# Editing a nanobody against A-type ATP synthase subunit F

Target, subunit F from Archaeoglobus fulgidus: MKKLAVVGDPDFTIGFMLAGISDIYEVTSDEEIVKAVEDVLKRDDVGVVIIKQEYLKKLPPVLRREIDEKVEPTFVSVGGTGGVEEIREKIRKAIGVDLWK

Starting nanobody: DVQLVESGGGLVQPGGSLRLSCAASGFTSSNIVMGWFRQAPGKEREFIGAIRWSTGRAYYAVSEKGRFTISRDNSKNTLYLQMNSLRPEDTAVYYCAAYEPRREDIYIGGLTYWGQGTLVTVSS

Predicted structure:
Amino acid sequence: MKKLAVVGDPDFTIGFMLAGISDIYEVTSDEEIVKAVEDVLKRDDVGVVIIKQEYLKKLPPVLRREIDEKVEPTFVSVGGTGGVEEIREKIRKAIGVDLWK
Amino acid sequence: DVQLVESGGGLVQPGGSLRLSCAASGFTSSNIVMGWFRQAPGKEREFIGAIRWSTGRAYYAVSEKGRFTISRDNSKNTLYLQMNSLRPEDTAVYYCAAYEPRREDIYIGGLTYWGQGTLVTVSS
Repeated sequence: MKKLAVVGDPDFTIGFMLAGISDIYEVTSDEEIVKAVEDVLKRDDVGVVIIKQEYLKKLPPVLRREIDEKVEPTFVSVGGTGGVEEIREKIRKAIGVDLWK
Repeated sequence: DVQLVESGGGLVQPGGSLRLSCAASGFTSSNIVMGWFRQAPGKEREFIGAIRWSTGRAYYAVSEKGRFTISRDNSKNTLYLQMNSLRPEDTAVYYCAAYEPRREDIYIGGLTYWGQGTLVTVSS
């Protein structure tokens, strides 16, 4: 089973920690956002990456194209006012896994 | 080894208040994250909120309506959930959870621990 990873700031990642997500990239700058995406794309054991939606705009065009074209890992963006419950439903739809089961 | 023990559950009337406690032990770092979940019979587990132990800053689920307050007492290694204006739909088993992070640069790995749960029943 492929792993689930999260890329976000400390406020975004806190709920995922308690949900049992063991692969967290906690980032606080544009440079760290890019590094996190690059690092996760090098892995062969990650199937889904959860990322803050606004981070997508910060990626270089080449990197953005890579994540759009790849089947795996699948990037699931979360934006706006969505809560942890909304993210849970998106994950269920994307890979059929319930985070808090 | 980390241990989490909830207490303070019981029967309470609608409109009442209850404070749950979670005694924590065995952590090697003050960087832990703790929080509360609940699960009503036949329902999915629901996130209530979390607190960063080092700062005491609490974060609540978007669906949280402001009736619950998460806090901690550093000297007693105890997490609290203060529940006010309780309603029958708040009846559930309440779980304490903790995450002990292990950071390597921007990457965080860690382990999540769960308590056994404490039952809260809101009924006349």

The site centres on a target helix bearing the hydrophobic I14, M17 and L18. The nanobody's CDR3 loop pairs with a neighbouring target strand at I24 and E26, while its framework reaches target R88, R92 and W100. Numbering is sequential along each chain and follows no antibody scheme. All structures and binding effects here are computed, and would need confirming by experiment.

## D105->Q

What happens when this CDR3 aspartate loses its charge?

Prediction: The design ranks about level with the start, and the edit is dropped. Both side chains only graze target K35, which suggests that the charge contributes little.

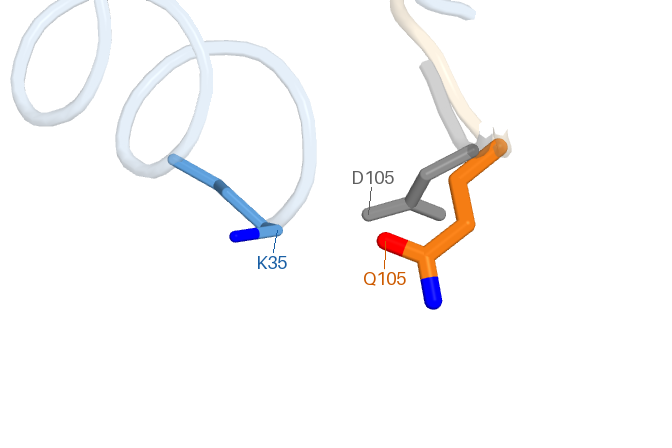
D105->Q beside target K35, with the old side chain gray, the new one orange and the target blue. In every panel, a dashed line is a polar contact in that particular model; the text goes by what most predictions agree on, which may be fewer bonds.

## T112->Y

How does an aromatic ring fare late in CDR3?

Prediction: This is a poorer predicted binder, so the start is retained. Threonine hydrogen-bonds to the backbone of target M17 and rests against L18. Tyrosine bonds to the L18 backbone instead and also touches G20, while binder A50 loses contact with target I14. The bulky ring may shift how the nanobody sits.

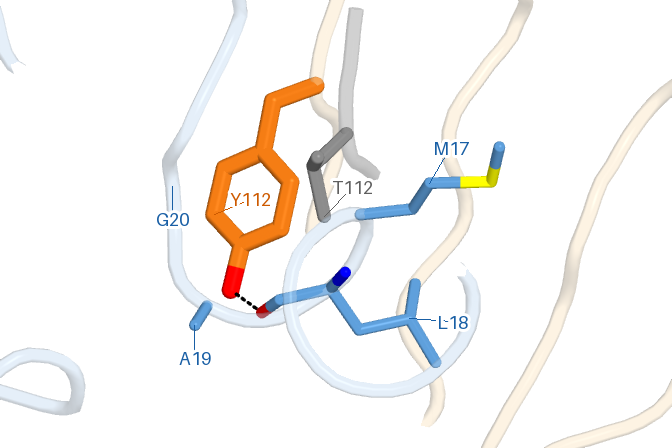
T112->Y with target M17, L18, A19 and G20.

## V33->A/G109->T

What follows from a smaller CDR1 side chain and a larger one in CDR3?

Prediction: The pair ranks higher and becomes the best design so far. Alanine keeps valine's contact with target I14 but gives up L18. T109, like the glycine before it, only skims the target near S22. Elsewhere, binder R52 meets target I14, and binder Y107 hydrogen-bonds to target R43. The loops may settle better, but neither edit can be credited alone.

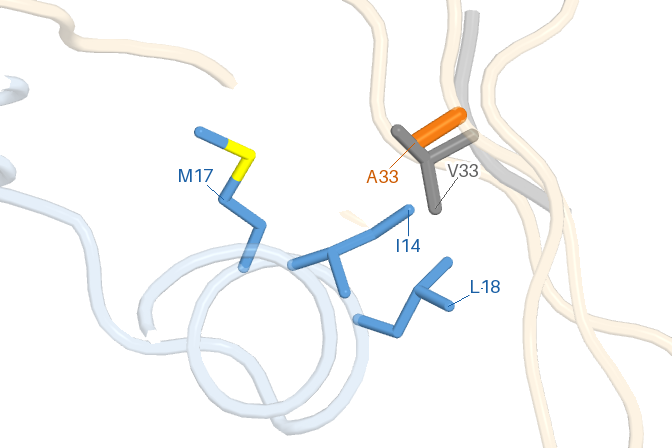
V33->A with target I14, M17 and L18.

## D105->Y

Does tyrosine suit this CDR3 position?

Prediction: The ranking hardly moves, and the edit is not kept. Aspartate brushes target K35, and tyrosine touches E32 and K35 just as lightly. The position appears to lie at a tolerant rim of the interface.

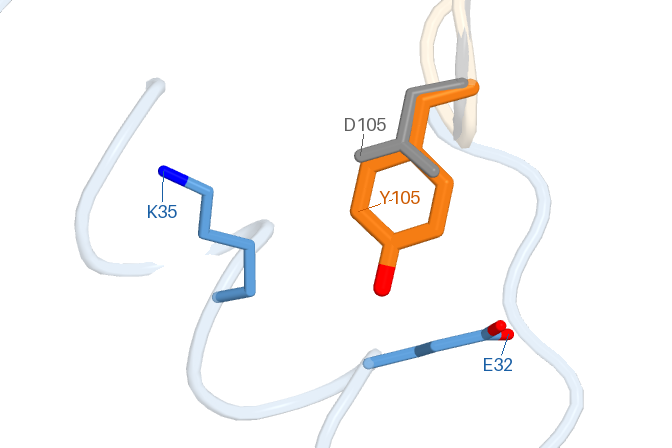
D105->Y with target E32 and K35.

## A98->M/R103->Q/T109->R/T112->S

How do these CDR3 edits perform together?

Prediction: They bring a large predicted loss and are discarded. Neutral Q103 loses arginine's salt bridge to target E26. S112 keeps neither threonine's hydrogen bond to target M17 nor its close contact with L18. Binder positions 98 and 109 remain marginal contacts. The lost interactions are plausible causes, though their shares cannot be separated.

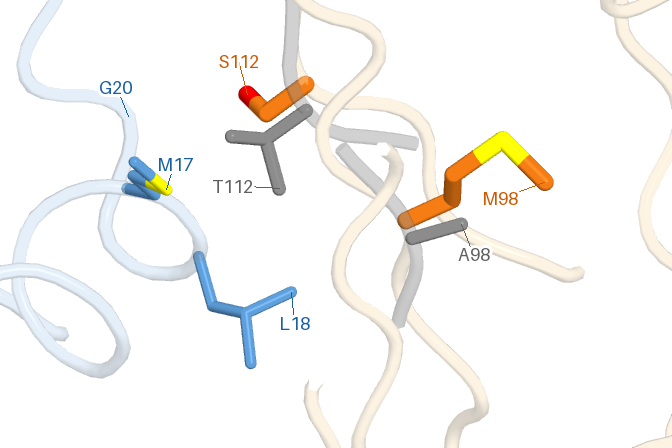
T112->S and A98->M with target M17, L18 and G20.

## Y99->K/R103->S/I106->G/T112->S

What if CDR3 trades a ring for lysine and shortens three other side chains?

Prediction: The design ranks far lower and is set aside. Beforehand, Y99 lies against target M17, R103 pairs with target E26, I106 nestles between a target strand and helix, and T112 bonds to the M17 backbone. Afterwards the nanobody cannot be placed reliably, so its new contacts are unknown. Changing so many contacting residues at once probably removes too much support.

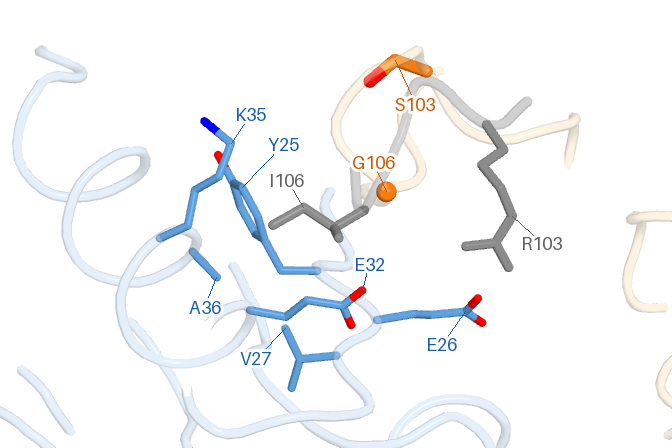
I106->G and R103->S with target Y25, E26, V27, E32, K35 and A36.

## I32->V

Does removing one carbon in CDR1 matter?

Prediction: Predicted binding is essentially unchanged, and I32 stays. Neither residue makes lasting contact with the target, consistent with so conservative an edit having little effect.

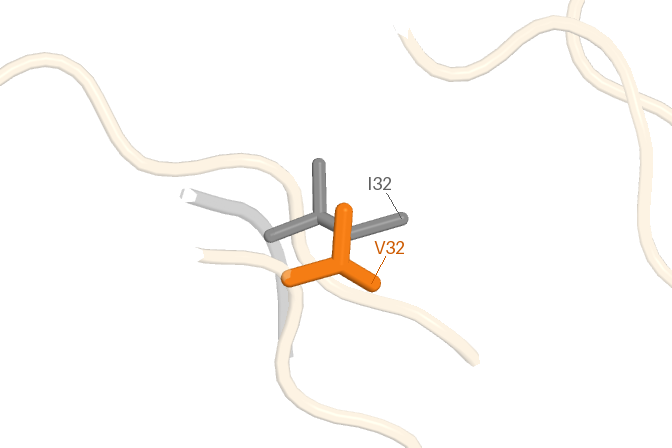
I32->V, with no target residue near enough to draw.

## Y99->L/D105->Y

What comes of removing one CDR3 tyrosine and adding another?

Prediction: The result roughly ties with the best design so far, which is retained. Leucine preserves tyrosine's contact with target M17, and Y105 leans on target E32, where aspartate only brushed K35. Framework contacts with target R88 give way to others nearby. An aliphatic side chain may suffice against methionine, although compensation by Y105 is possible.

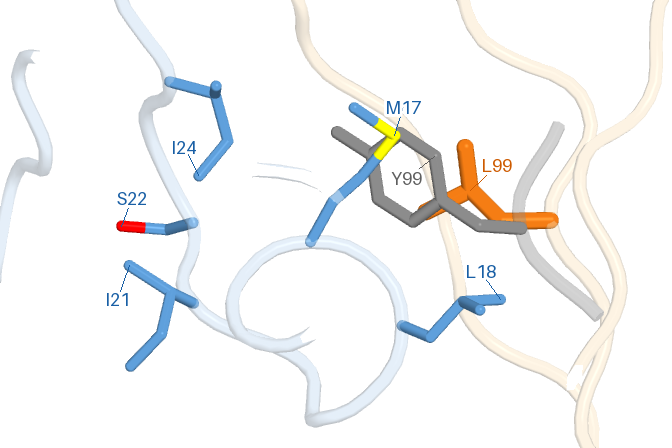
Y99->L with target M17, L18, I21, S22 and I24.

## M34->G/R52->Y

How does glycine in CDR1 combine with tyrosine in CDR2?

Prediction: There is no clear predicted gain or loss, and neither edit is carried forward. Position 34 grazes target L18 either way. Y52 reproduces arginine's contacts with target P10 and I14, and replaces the salt bridge to E26 with a hydrogen bond. A ring tipped with a hydroxyl seems able to do much of arginine's job here.

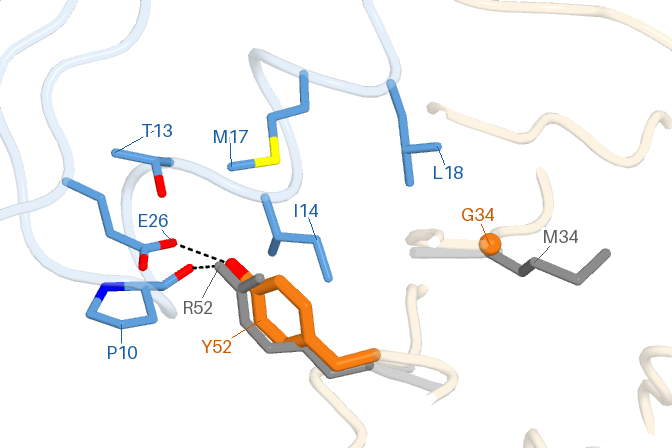
R52->Y and M34->G with target P10, T13, I14, M17, L18 and E26.

## Y99->N/I106->G

What is the effect of shrinking these two CDR3 residues?

Prediction: The edits are predicted to impair binding and are dropped. Asparagine still touches target M17, though it offers less nonpolar surface than tyrosine. Isoleucine contacts target Y25, V27, E32, K35 and A36 and pairs with the E26 backbone, whereas glycine merely skims Y25. The salt bridge from binder R103 to target E26 also disappears. Either edit, or both, could be responsible.

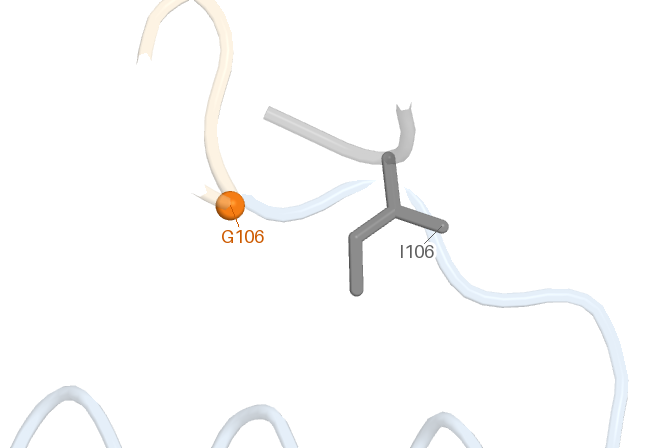
I106->G, with the old binder laid onto the new pose and no target residue near enough to draw.

## Y99->F

What does removing this tyrosine's hydroxyl do?

Prediction: A slight predicted gain makes this the best design so far. Both rings lie against target M17, a good nonpolar partner for an aromatic group, and binder F47 gains contact with target E85. The contacts do not clearly explain the small difference.

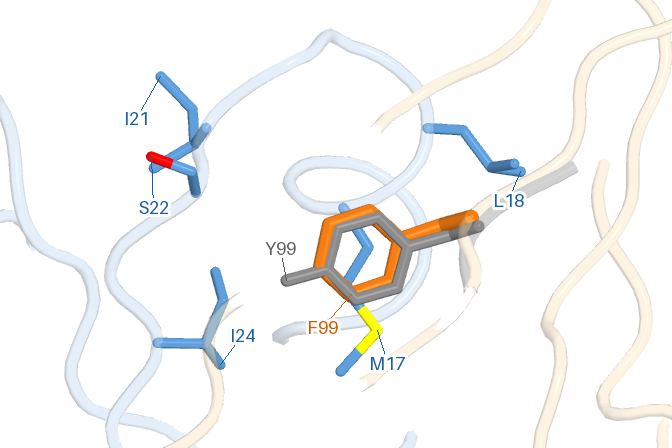
Y99->F with target M17, L18, I21, S22 and I24.

## R57->K/I106->G

How does glycine at 106 fare alongside a CDR2 edit that preserves charge?

Prediction: This design ranks about the same and is not adopted. Lysine maintains arginine's salt bridge to target D11. Glycine again sheds isoleucine's contacts, and binder R103 again loses target E26. New contacts may compensate, with binder I32, A50 and F99 meeting target M17, L18 and I24, respectively. Despite its extensive packing, I106 appears dispensable in this setting.

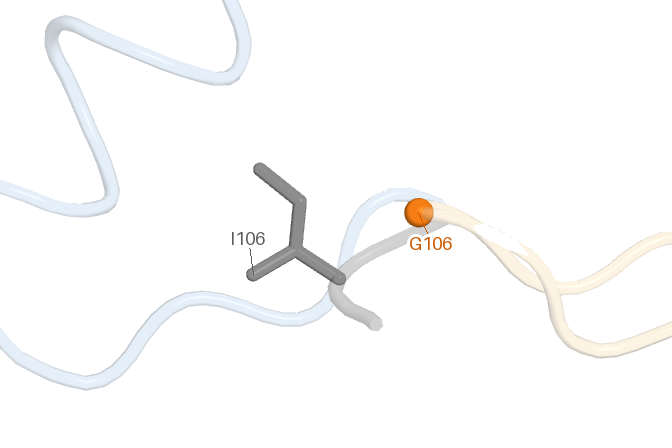
I106->G, shown by overlaying the old binder on the new pose, with no target residue within drawing range.

## F99->Y/P101->Y/L111->F/T112->N

What happens when tyrosine returns to 99 with three other CDR3 edits?

Prediction: The combination is a better predicted binder and becomes the best design so far. Y99 keeps phenylalanine's contact with target M17, adds L18, and hydrogen-bonds to the backbones of I21 and S22. N112 bonds to the backbone of target L18 instead of M17, still touching G20. Binder T109 gains a bond to the target S22 backbone.

Positions 101 and 111 have no persistent target contact before or after, but might reshape the loop so that the hydroxyl at 99 finds partners. No single edit can be given the credit.

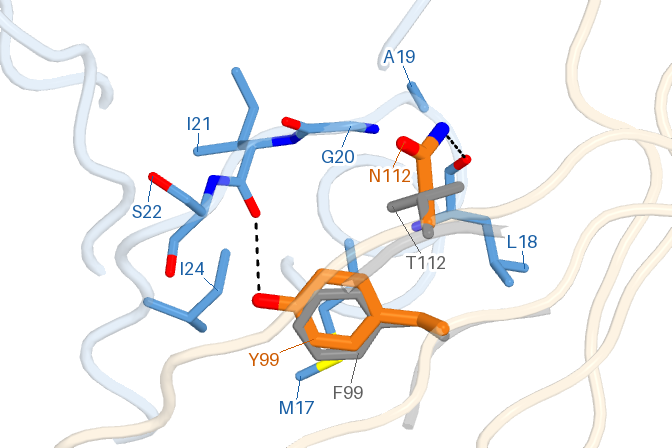
F99->Y and T112->N with target M17 through S22 and I24.

## Y99->W

How does a larger ring compare at this position?

Prediction: Tryptophan ranks far lower, so Y99 stays. It touches target M17, S22 and I24 and bonds to the M17 backbone, but loses tyrosine's L18 contact and its bonds to I21 and S22. Binder I108 also stops packing against target M17 and I24, suggesting that the indole crowds its neighbour.

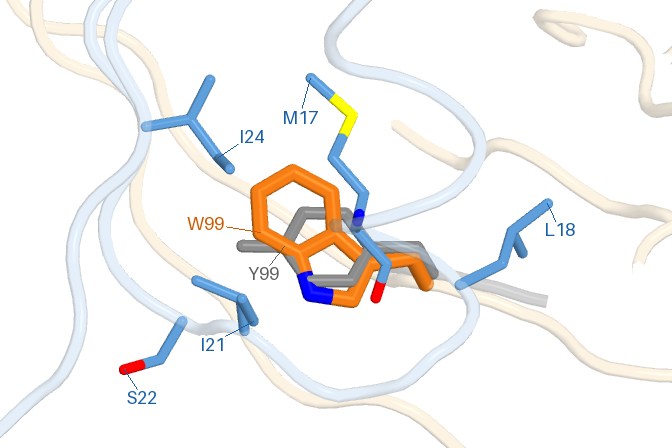
Y99->W with target M17, L18, I21, S22 and I24.

## The resulting design

The best design overall carries V33->A/P101->Y/G109->T/L111->F/T112->N. It ranks far higher than the start, and its interface is predicted with confidence.

Final nanobody: DVQLVESGGGLVQPGGSLRLSCAASGFTSSNIAMGWFRQAPGKEREFIGAIRWSTGRAYYAVSEKGRFTISRDNSKNTLYLQMNSLRPEDTAVYYCAAYEYRREDIYITGFNYWGQGTLVTVSS

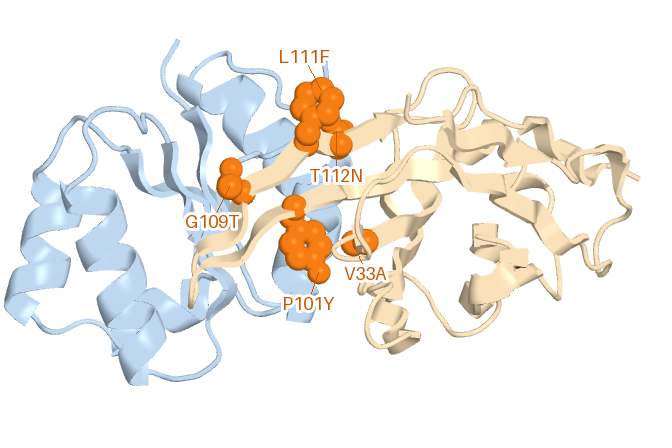
The whole final complex, with the target pale blue, the binder pale orange and side chains that differ from the start as orange spheres.

## What this target wants

The predictions favor nonpolar cover for the target helix: binder A33, A50 and Y59 over I14, binder F37 and A97 over L18, and binder Y99 and I108 over M17. Position 99 suits a single aromatic ring, with tyrosine apparently useful when its hydroxyl reaches the target backbone.

The favored design also pairs the backbone of binder I106, I108 and G110 with target E26, I24 and S22. Binder R52 and R103 complement target E26, and binder E44 complements target R88 and R92. Position 112 suits a compact hydrogen-bonding residue, threonine or asparagine, while positions 32 and 105 tolerate the edits tried.

The predictions argue against tryptophan at 99, tyrosine at 112, and stripping several CDR3 contacts at once.